The target is a bacterial plasmid stabilization protein: MISLPHYTTQAAEDLKRIEKMTAQRILDKVDFYCRQSNPLHYAKKLTNFSGGRYRFRVGDYRVIFDLDERGNIIILVILTVRHRREAYD

The starting binder is an antibody Fv, numbered sequentially along each of its heavy and light chains: VH: QVQLVQSGGEVKKPGASVKVSCKASGYSFMVDVISWVRQAPGQGLEWMGWIIALLDKINYEQKFQGRVTMTTDTSTGTAYMELRSLTSDDTAVYYCARYHYNWQFRTIILQGPVWGQGTTVTVSS VL: DIQLTQSPDSLAVSLGERATINCKSSQSLFFSKDQLNQLAWYQQKPGQPPKLLIYWASTRASGVPDRFSGSGSGTDFTLTISSLQAEDVAVYYCQQAYGGTLTFGGGTKVDIK

Co-folded model of the target and the binder:
Amino acid sequence: MISLPHYTTQAAEDLKRIEKMTAQRILDKVDFYCRQSNPLHYAKKLTNFSGGRYRFRVGDYRVIFDLDERGNIIILVILTVRHRREAYD
Amino acid sequence: QVQLVQSGGEVKKPGASVKVSCKASGYSFMVDVISWVRQAPGQGLEWMGWIIALLDKINYEQKFQGRVTMTTDTSTGTAYMELRSLTSDDTAVYYCARYHYNWQFRTIILQGPVWGQGTTVTVSS
Amino acid sequence: DIQLTQSPDSLAVSLGERATINCKSSQSLFFSKDQLNQLAWYQQKPGQPPKLLIYWASTRASGVPDRFSGSGSGTDFTLTISSLQAEDVAVYYCQQAYGGTLTFGGGTKVDIK
């Protein structure tokens, strides 16, 4: 079973730069997705990345994550519309 | 696998301050709760307060309000607890503990806390 | 402020017999949004940090022997050791997480009779 999400240092720093209430909503929604029986149902698999990179959508934000070898969700970066790269759309 | 490694024991004089560190290895604790607990010799566990680094959200136990400061350094993955104006009554083992936080319900998750090894602080005249 | 009162302060139990420890909260620890009692039980041996035994009143933590069980709801909670073993000699603490604090009961010392 997929466990609670883990945040990298970069993802944590991304959240710190976001307005406080918005960061809390992102965390709320990520926790909601990760508690579902199949969290990947709510994700889009990103092409052109080896290792199976994915994203959740939370309003104007994209939450980019990988799965580790045990299936744990590892949150890598959080991007806004303004800062998104094409590959994450 | 998260591990919490605390700074070494300290001997202090009354009136001094002590700052105990708690370094996390593995994933970031920025979204987690870092709780501080002490235990005087032969006594029970006494909760001192907690911090969530992301929000600078802090909750001190009333007894320690005004004497304790809890901080974090997210670049090094380290939490700190500073206790000022020490007396002999502050002689104790000080623990840090990491709890997960449920951001949906805004509750501390009691499953799977990780404890540091403890830091002995001795206050003697 | 939520106060946790443990009883007894200490007890001695013959090897293989049942030990029962009570924890009473000044307020209900049942949180309606998650439907969980915000209470945990810890074991502590000398020179060691506390070890989680039970969380959410009745859920056994991973690796904890099934002789440890928790029961109760609201304000009244019980830790039971169904058949005391020598390695169970320790101090036991309840902890609450209701209302944004993480306070402990006073502890119960368990010894072999």
């Amino acid at each position: 079973m997929i466990s609670l999400p883990h945040y990298t240092t970069q993802a944590a720093e991304d959240l710190k730069r976001i307005e406080k209430m918005t960061a809390q909503r992102i965390l709320d929604k990520v926790d909601f997705y990760c508690r579902q029986s199949n969290p990947l149902h709510y994700a889009k698999k990103l092409t052109n990345f080896s290792g199976g990179r994915y994203r959740f959508r939370v309003g104007d934000y994209r939450v980019i994550f990988d799965l580790d070898e045990r299936g744990n969700i590892i949150i890598l970066v959080i991007l806004t519309v303004r800062h998104r790269r094409e590959a994450y759309d | 696998q998260v591990q919490l490694v605390q700074s070494g024991g300290e001997v202090k004089k009354p009136g001094a301050s002590v700052k105990v560190s708690c370094k996390a290895s593995g994933y970031s604790f920025m979204v987690d709760v870092i709780s501080w607990v002490r235990q005087a010799p032969g006594q029970g566990l006494e909760w001192m307060g907690w911090i969530i680094a992301l929000l600078d959200k802090i909750n001190y136990e009333q007894k320690f309000q005004g004497r304790v400061t809890m901080t974090t350094d997210t670049s090094t993955g380290t939490a700190y607890m500073e206790l000022r104006s020490l007396t002999s009554d502050d002689t104790a083992v000080y623990y840090c503990a990491r709890y997960h936080y449920n951001w949906q319900f805004r509750t501390i998750i009691l499953q799977g806390p990780v404890w540091g090894q403890g830091t002995t602080v001795t206050v003697s005249s | 402020d939520i106060q946790l009162t443990q009883s007894p302060d200490s007890l001695a139990v013959s090897l293989g017999e049942r030990a029962t420890i009570n924890c009473k909260s000044s307020q209900s620890l049942f949180f309606s949004k998650d439907q969980l009692n915000q209470l945990a039980w810890y074991q502590q041996k000398p020179g060691q940090p506390p070890k989680l035994l039970i969380y959410w009143a009745s859920t056994r933590a991973s690796g904890v022997p099934d002789r440890f069980s928790g029961s109760g709801s609201g304000t009244d909670f019980t830790l039971t050791i169904s058949s005391l073993q020598a390695e169970d000699v320790a101090v036991y603490y309840c902890q609450q997480a209701y209302g944004g604090t993480l306070t402990f009961g006073g502890g119960t010392k368990v010894d072999i009779k």

The site combines the target's N-terminal loop (Met1 to Thr8), a helical surface running from Ala12 to Arg35, and Ile74 on a strand. It mixes hydrophobic residues such as Leu4, Tyr7, Leu15 and Leu27 with charged ones such as Asp28, Asp31 and Arg35, and all three heavy CDR loops meet it. Every structure and binding outcome here is computed rather than measured. Each variant is built on and compared with the best design so far, called the reference.

We begin with heavy Ser28Asp + His100Tyr + Pro113Val. Heavy Ser28 shares a backbone hydrogen bond with target Tyr7, heavy His100 rests against target Leu4, and the proline has no steady contact. The prediction for this set against the target: strongly unfavorable. The new tyrosine still meets Leu4, while the aspartate trades the backbone bond for one to target Thr9. No single mutation can be blamed.

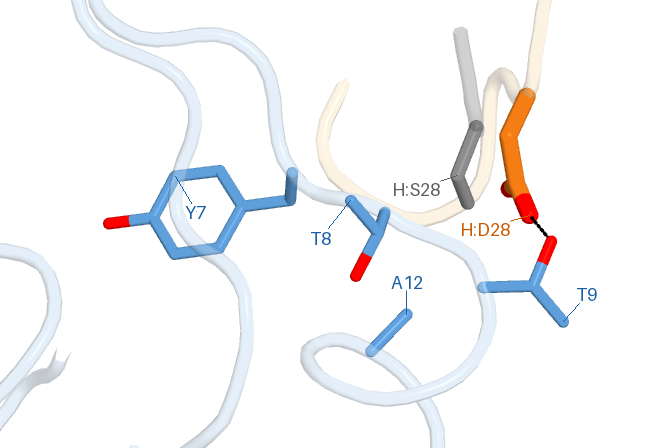
Heavy Ser28Asp near target Tyr7 and Thr9, with the old side chain gray, the new one orange and target residues blue. In every panel, a dashed line is a polar contact in that particular model; only those that persist from model to model count as bonds in the text.

Heavy Val33Ala trims a residue with no lasting target contact. Once it is made, the predicted interaction stays about as it was. Alanine makes no contact either, and although heavy Gln104 leaves target Asp28, the trim seems tolerated. The reference keeps valine.

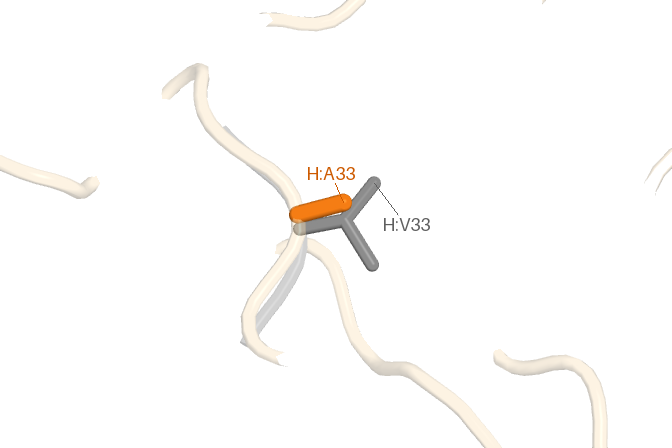
Heavy Val33Ala, with no target residue close enough to draw.

Heavy Val31Trp enlarges a side chain nestled against target Tyr7 and Leu27. Placed in the reference, it seems highly unfavorable to predicted binding. No reliable bound arrangement emerges, so there are no new contacts to read. The indole is probably too big for the space valine fills.

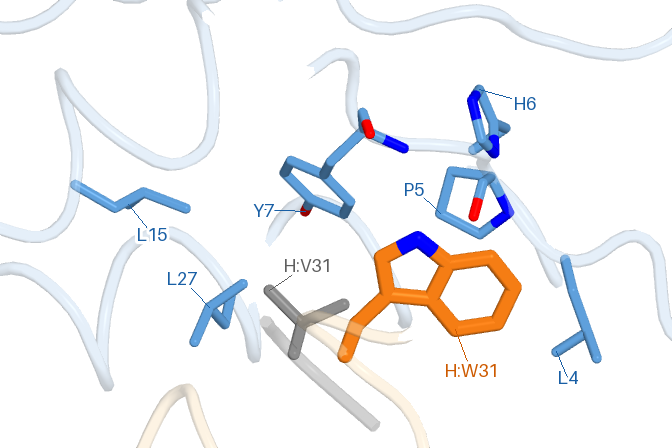
Heavy Val31Trp among target Tyr7, Leu15 and Leu27.

Heavy Tyr27Phe removes the hydroxyl from a ring lying against target His6 and Ile74. It probably makes little difference to modelled binding, and is not kept. Yet the ring loses its steady contacts, and the backbone bond between heavy Ser28 and target Tyr7 goes too. The contacts don't explain why this costs so little.

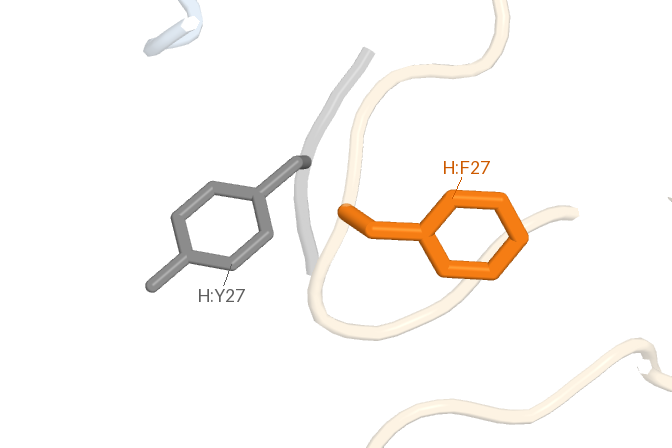
Heavy Tyr27Phe, with the old binder laid onto the new pose and no target residue near enough to draw.

Heavy Tyr27Phe + Tyr101Ser + Arg106Ser repeats that mutation and shortens two CDR-H3 residues that graze target Asp31 and Gln24, respectively. It is worth a look, because it impairs predicted binding. The same contacts disappear as before, and both serines stay at the fringe. Since the phenylalanine alone is tolerated, the cost likely comes from one or both serines, or from the combination.

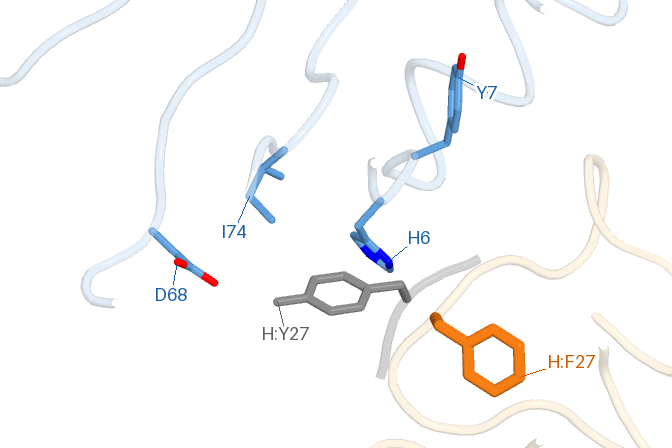
Heavy Tyr27Phe with target His6, Tyr7, Asp68 and Ile74.

Heavy Val31Leu + Leu54Ile + Phe105Leu swaps three hydrophobic residues. The original valine touches target Tyr7 and Leu27, the leucine touches target Leu15, and the phenylalanine brushes target Arg35. Here predicted binding falls sharply. Heavy Leu31 keeps its partners, heavy Ile54 adds target Ala12 and Lys16, and heavy Arg106 gains a salt bridge to target Asp28. However, heavy Leu105 makes no steady contact and heavy Ser28 loses its backbone bond. Shape may matter more than added contacts.

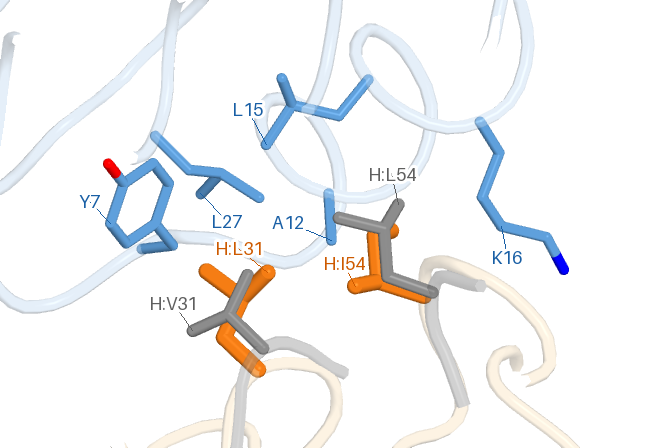
Heavy Leu54Ile and Val31Leu beside target Tyr7, Leu15 and Leu27.

Heavy Leu54Gly removes the CDR-H2 side chain that meets target Leu15. The computed verdict: strongly unfavorable. The binder can no longer be placed with confidence, plausibly because glycine both uncovers a hydrophobic patch and loosens the loop.

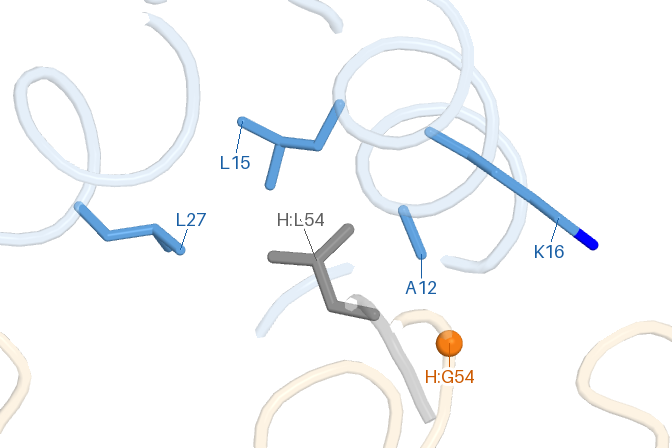
Heavy Leu54Gly laid onto the earlier design's pose, near target Leu15 and Leu27.

Next comes heavy Met30Ile + heavy Gln111Lys + light Tyr98Leu. Only the methionine has steady partners, target Ala12 and Lys16. Once these mutations are made, the predicted interaction is strengthened, and all three enter the reference. Isoleucine touches the same pair, while the other two new residues make no steady contact. A stiffer, branched side chain may sit better on this helix, though this variant alone cannot assign credit.

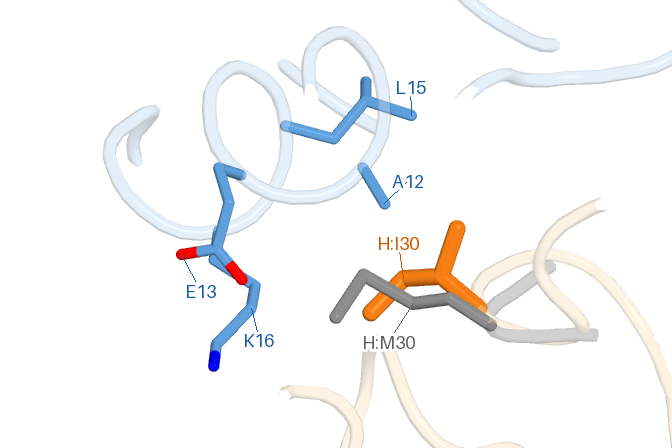
Heavy Met30Ile against target Ala12 and Lys16.

Heavy Ile30Met reverses just the mutation facing target Ala12 and Lys16. In the new reference, it appears unfavorable to computed binding, so isoleucine stays. Methionine reaches the same residues, while heavy Leu54 gains target Leu27 and heavy Arg106 loses a hydrogen bond to target Gln24. This isolates a benefit of isoleucine, perhaps because it has less flexibility to give up on binding.

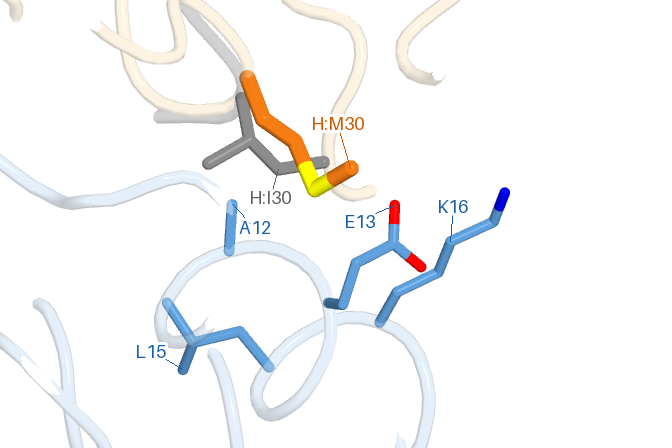
Heavy Ile30Met against target Ala12 and Lys16.

Heavy Tyr27Asp + Ser28Thr + Asp56Tyr changes the ring on target His6 and Ile74, the serine paired with target Tyr7, and an aspartate that skims target Lys20. The set probably impairs binding, going by the prediction. Heavy Asp27 hydrogen-bonds to His6 but gives up Ile74, heavy Thr28 leans on target Thr9 instead of bonding to Tyr7, and heavy Tyr56 finds no partner. A poorer CDR-H1 fit is one possible cause.

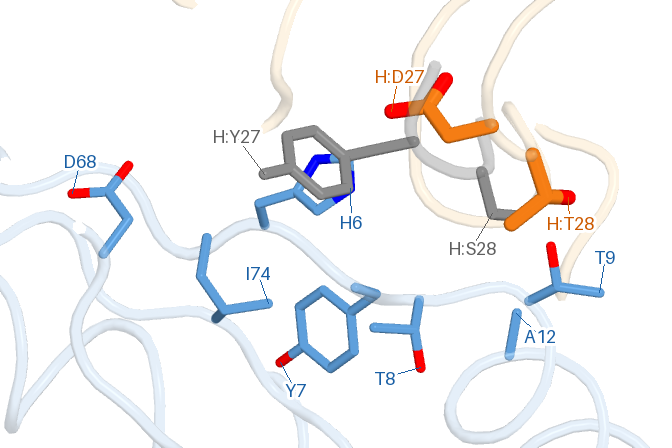
Heavy Tyr27Asp and Ser28Thr with target His6, Tyr7, Thr9 and Ile74.

Heavy Leu55Phe replaces a residue that touches target Gln24 and makes a backbone hydrogen bond to target Lys20. It deserves a look, because it hardly moves predicted binding. The ring lies against target Lys20 and Ala23, and heavy Arg106 loses its bond to Gln24. New packing may offset the losses, and the reference keeps leucine.

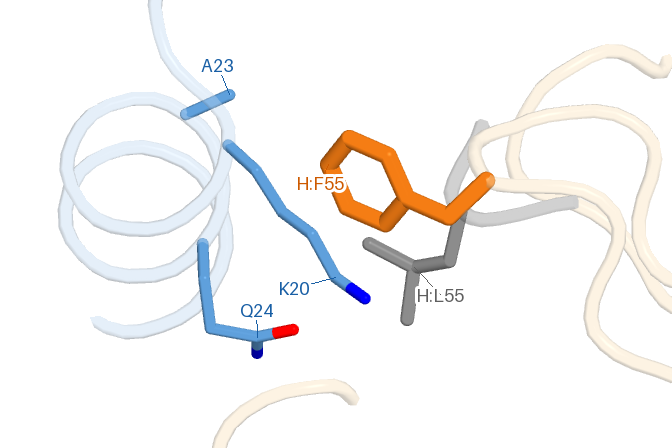
Heavy Leu55Phe beside target Lys20, Ala23 and Gln24.

Heavy Ser28Ile + Leu55His + Arg106Asn alters residues that hydrogen-bond to target Tyr7, Lys20 and Gln24, respectively. Here the mutations greatly lower modelled binding. All three bonds vanish, the binder shifts, and heavy Tyr27 comes off target His6 and Ile74. The isoleucine touches target Thr9 and the histidine touches Lys20, apparently too little to compensate.

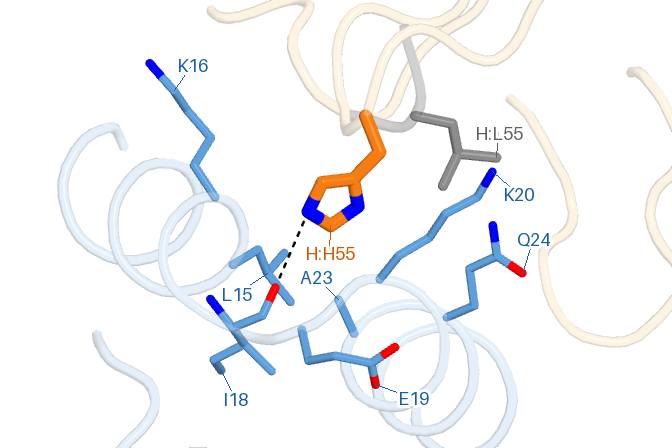
Heavy Leu55His near target Lys20, Ala23 and Gln24.

Heavy Leu54Glu puts a charge where leucine meets target Leu15. Its predicted effect on the complex: very unfavorable. As with glycine, no trustworthy pose results. Together, the two variants suggest that this patch needs a nonpolar side chain, and burying a carboxylate is generally costly.

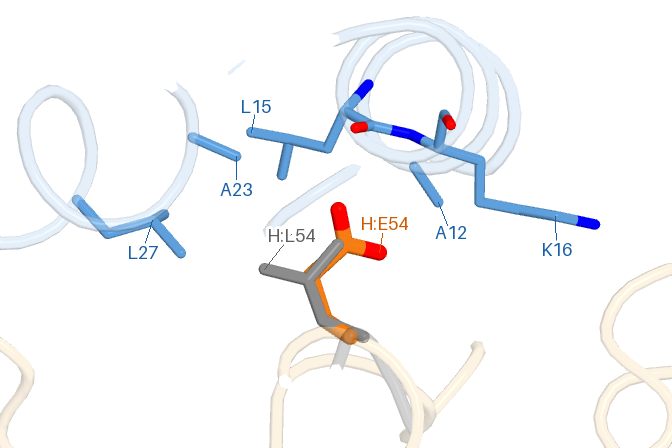
Heavy Leu54Glu laid onto the earlier design's pose, near target Leu15, Lys16 and Leu27.

Heavy Ile109Val takes one carbon from a CDR-H3 residue resting on target Leu4. Once it is made, the computed interaction is stronger, and valine joins the reference. It still touches Leu4, so the contacts don't explain the gain, though the smaller group may fit more comfortably.

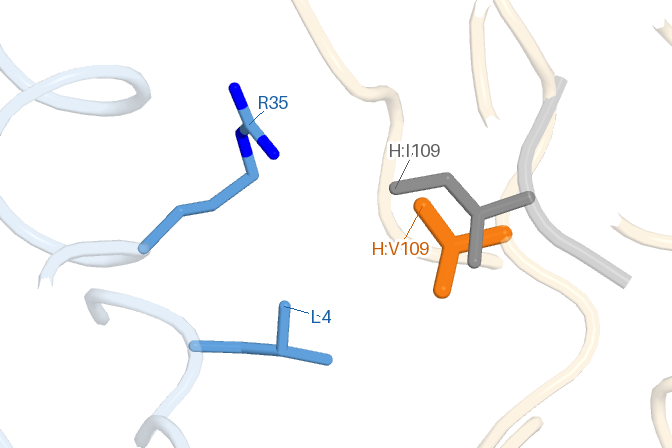
Heavy Ile109Val with target Leu4 and Arg35.

Heavy Trp103Arg replaces a residue that spans target Gln24, Leu27 and Asp31 and bonds to Asp31 through its backbone. In the reference, it seems deeply unfavorable to predicted binding. Arginine keeps Leu27 and forms salt bridges with target Asp28 and Asp31, but heavy Gln104, Phe105 and Arg106 lose target Phe32, Arg35 and Gln24, respectively. The broad indole likely seats this stretch of loop in a way that charge pairing cannot.

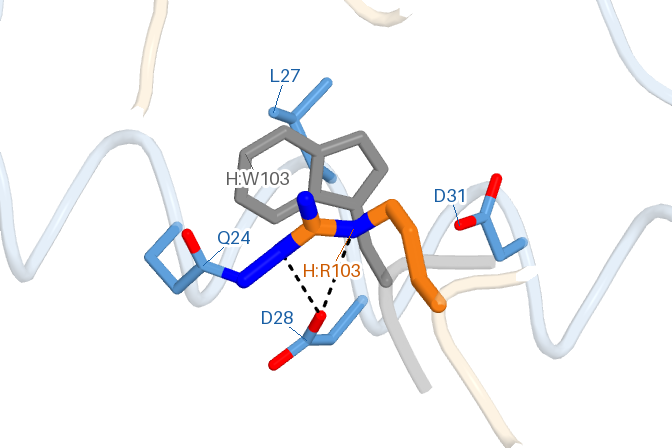
Heavy Trp103Arg facing target Gln24, Leu27, Asp28 and Asp31.

Heavy Asn102Ser shortens a residue in only glancing contact with target Asp31 and Arg35. The prediction is that it probably improves binding, and it is kept. Serine hydrogen-bonds to both residues. Heavy Gln104 takes over packing against Asp31 from heavy Trp103, and heavy Lys111 bonds to the backbone of target Ile2. The small hydroxyl seems to fit this charged pair better than the longer amide.

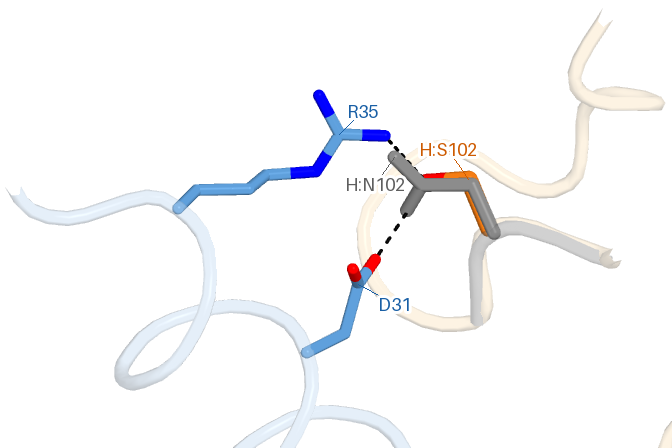
Heavy Asn102Ser beside target Asp31 and Arg35.

The best design carries heavy Met30Ile + Asn102Ser + Ile109Val + Gln111Lys with light Tyr98Leu, and is predicted to bind far better than the start, with a confidently modelled interface: VH: QVQLVQSGGEVKKPGASVKVSCKASGYSFIVDVISWVRQAPGQGLEWMGWIIALLDKINYEQKFQGRVTMTTDTSTGTAYMELRSLTSDDTAVYYCARYHYSWQFRTIVLKGPVWGQGTTVTVSS VL: DIQLTQSPDSLAVSLGERATINCKSSQSLFFSKDQLNQLAWYQQKPGQPPKLLIYWASTRASGVPDRFSGSGSGTDFTLTISSLQAEDVAVYYCQQALGGTLTFGGGTKVDIK

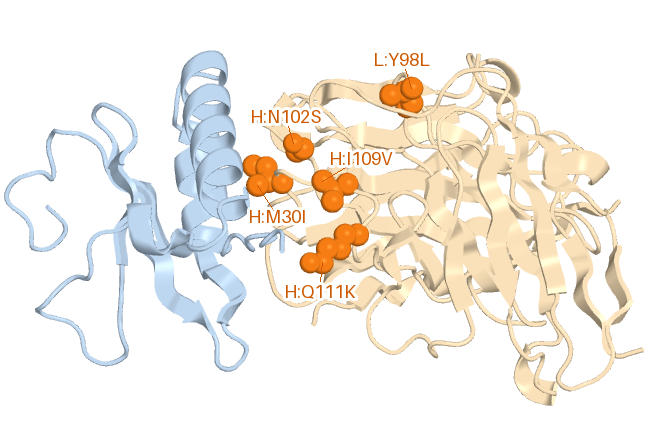
The whole final complex, with the target pale blue, the binder pale orange and side chains that differ from the start as orange spheres.

For this target, the predictions favor closely sized hydrophobic residues on the heavy chain: Ile30 on target Ala12 and Lys16, Val31 on target Tyr7 and Leu27, Leu54 on target Leu15, and Val109 on target Leu4. They also favor the broad ring of heavy Trp103 across target Gln24 and Leu27, next to a small, polar heavy Ser102 bonding to target Asp31 and Arg35. Heavy positions 27 and 55 tolerate phenylalanine. Heavy Ser28 and Arg106 look safer left alone, although they are only ever changed in combinations, and the value of heavy Lys111 and light Leu98 is never isolated.

The predictions argue against a bulky ring at heavy 31, glycine or a negative charge at heavy 54, and trading the tryptophan at heavy 103 for salt bridges. What they reward is modest adjustment of side chains that already face the target.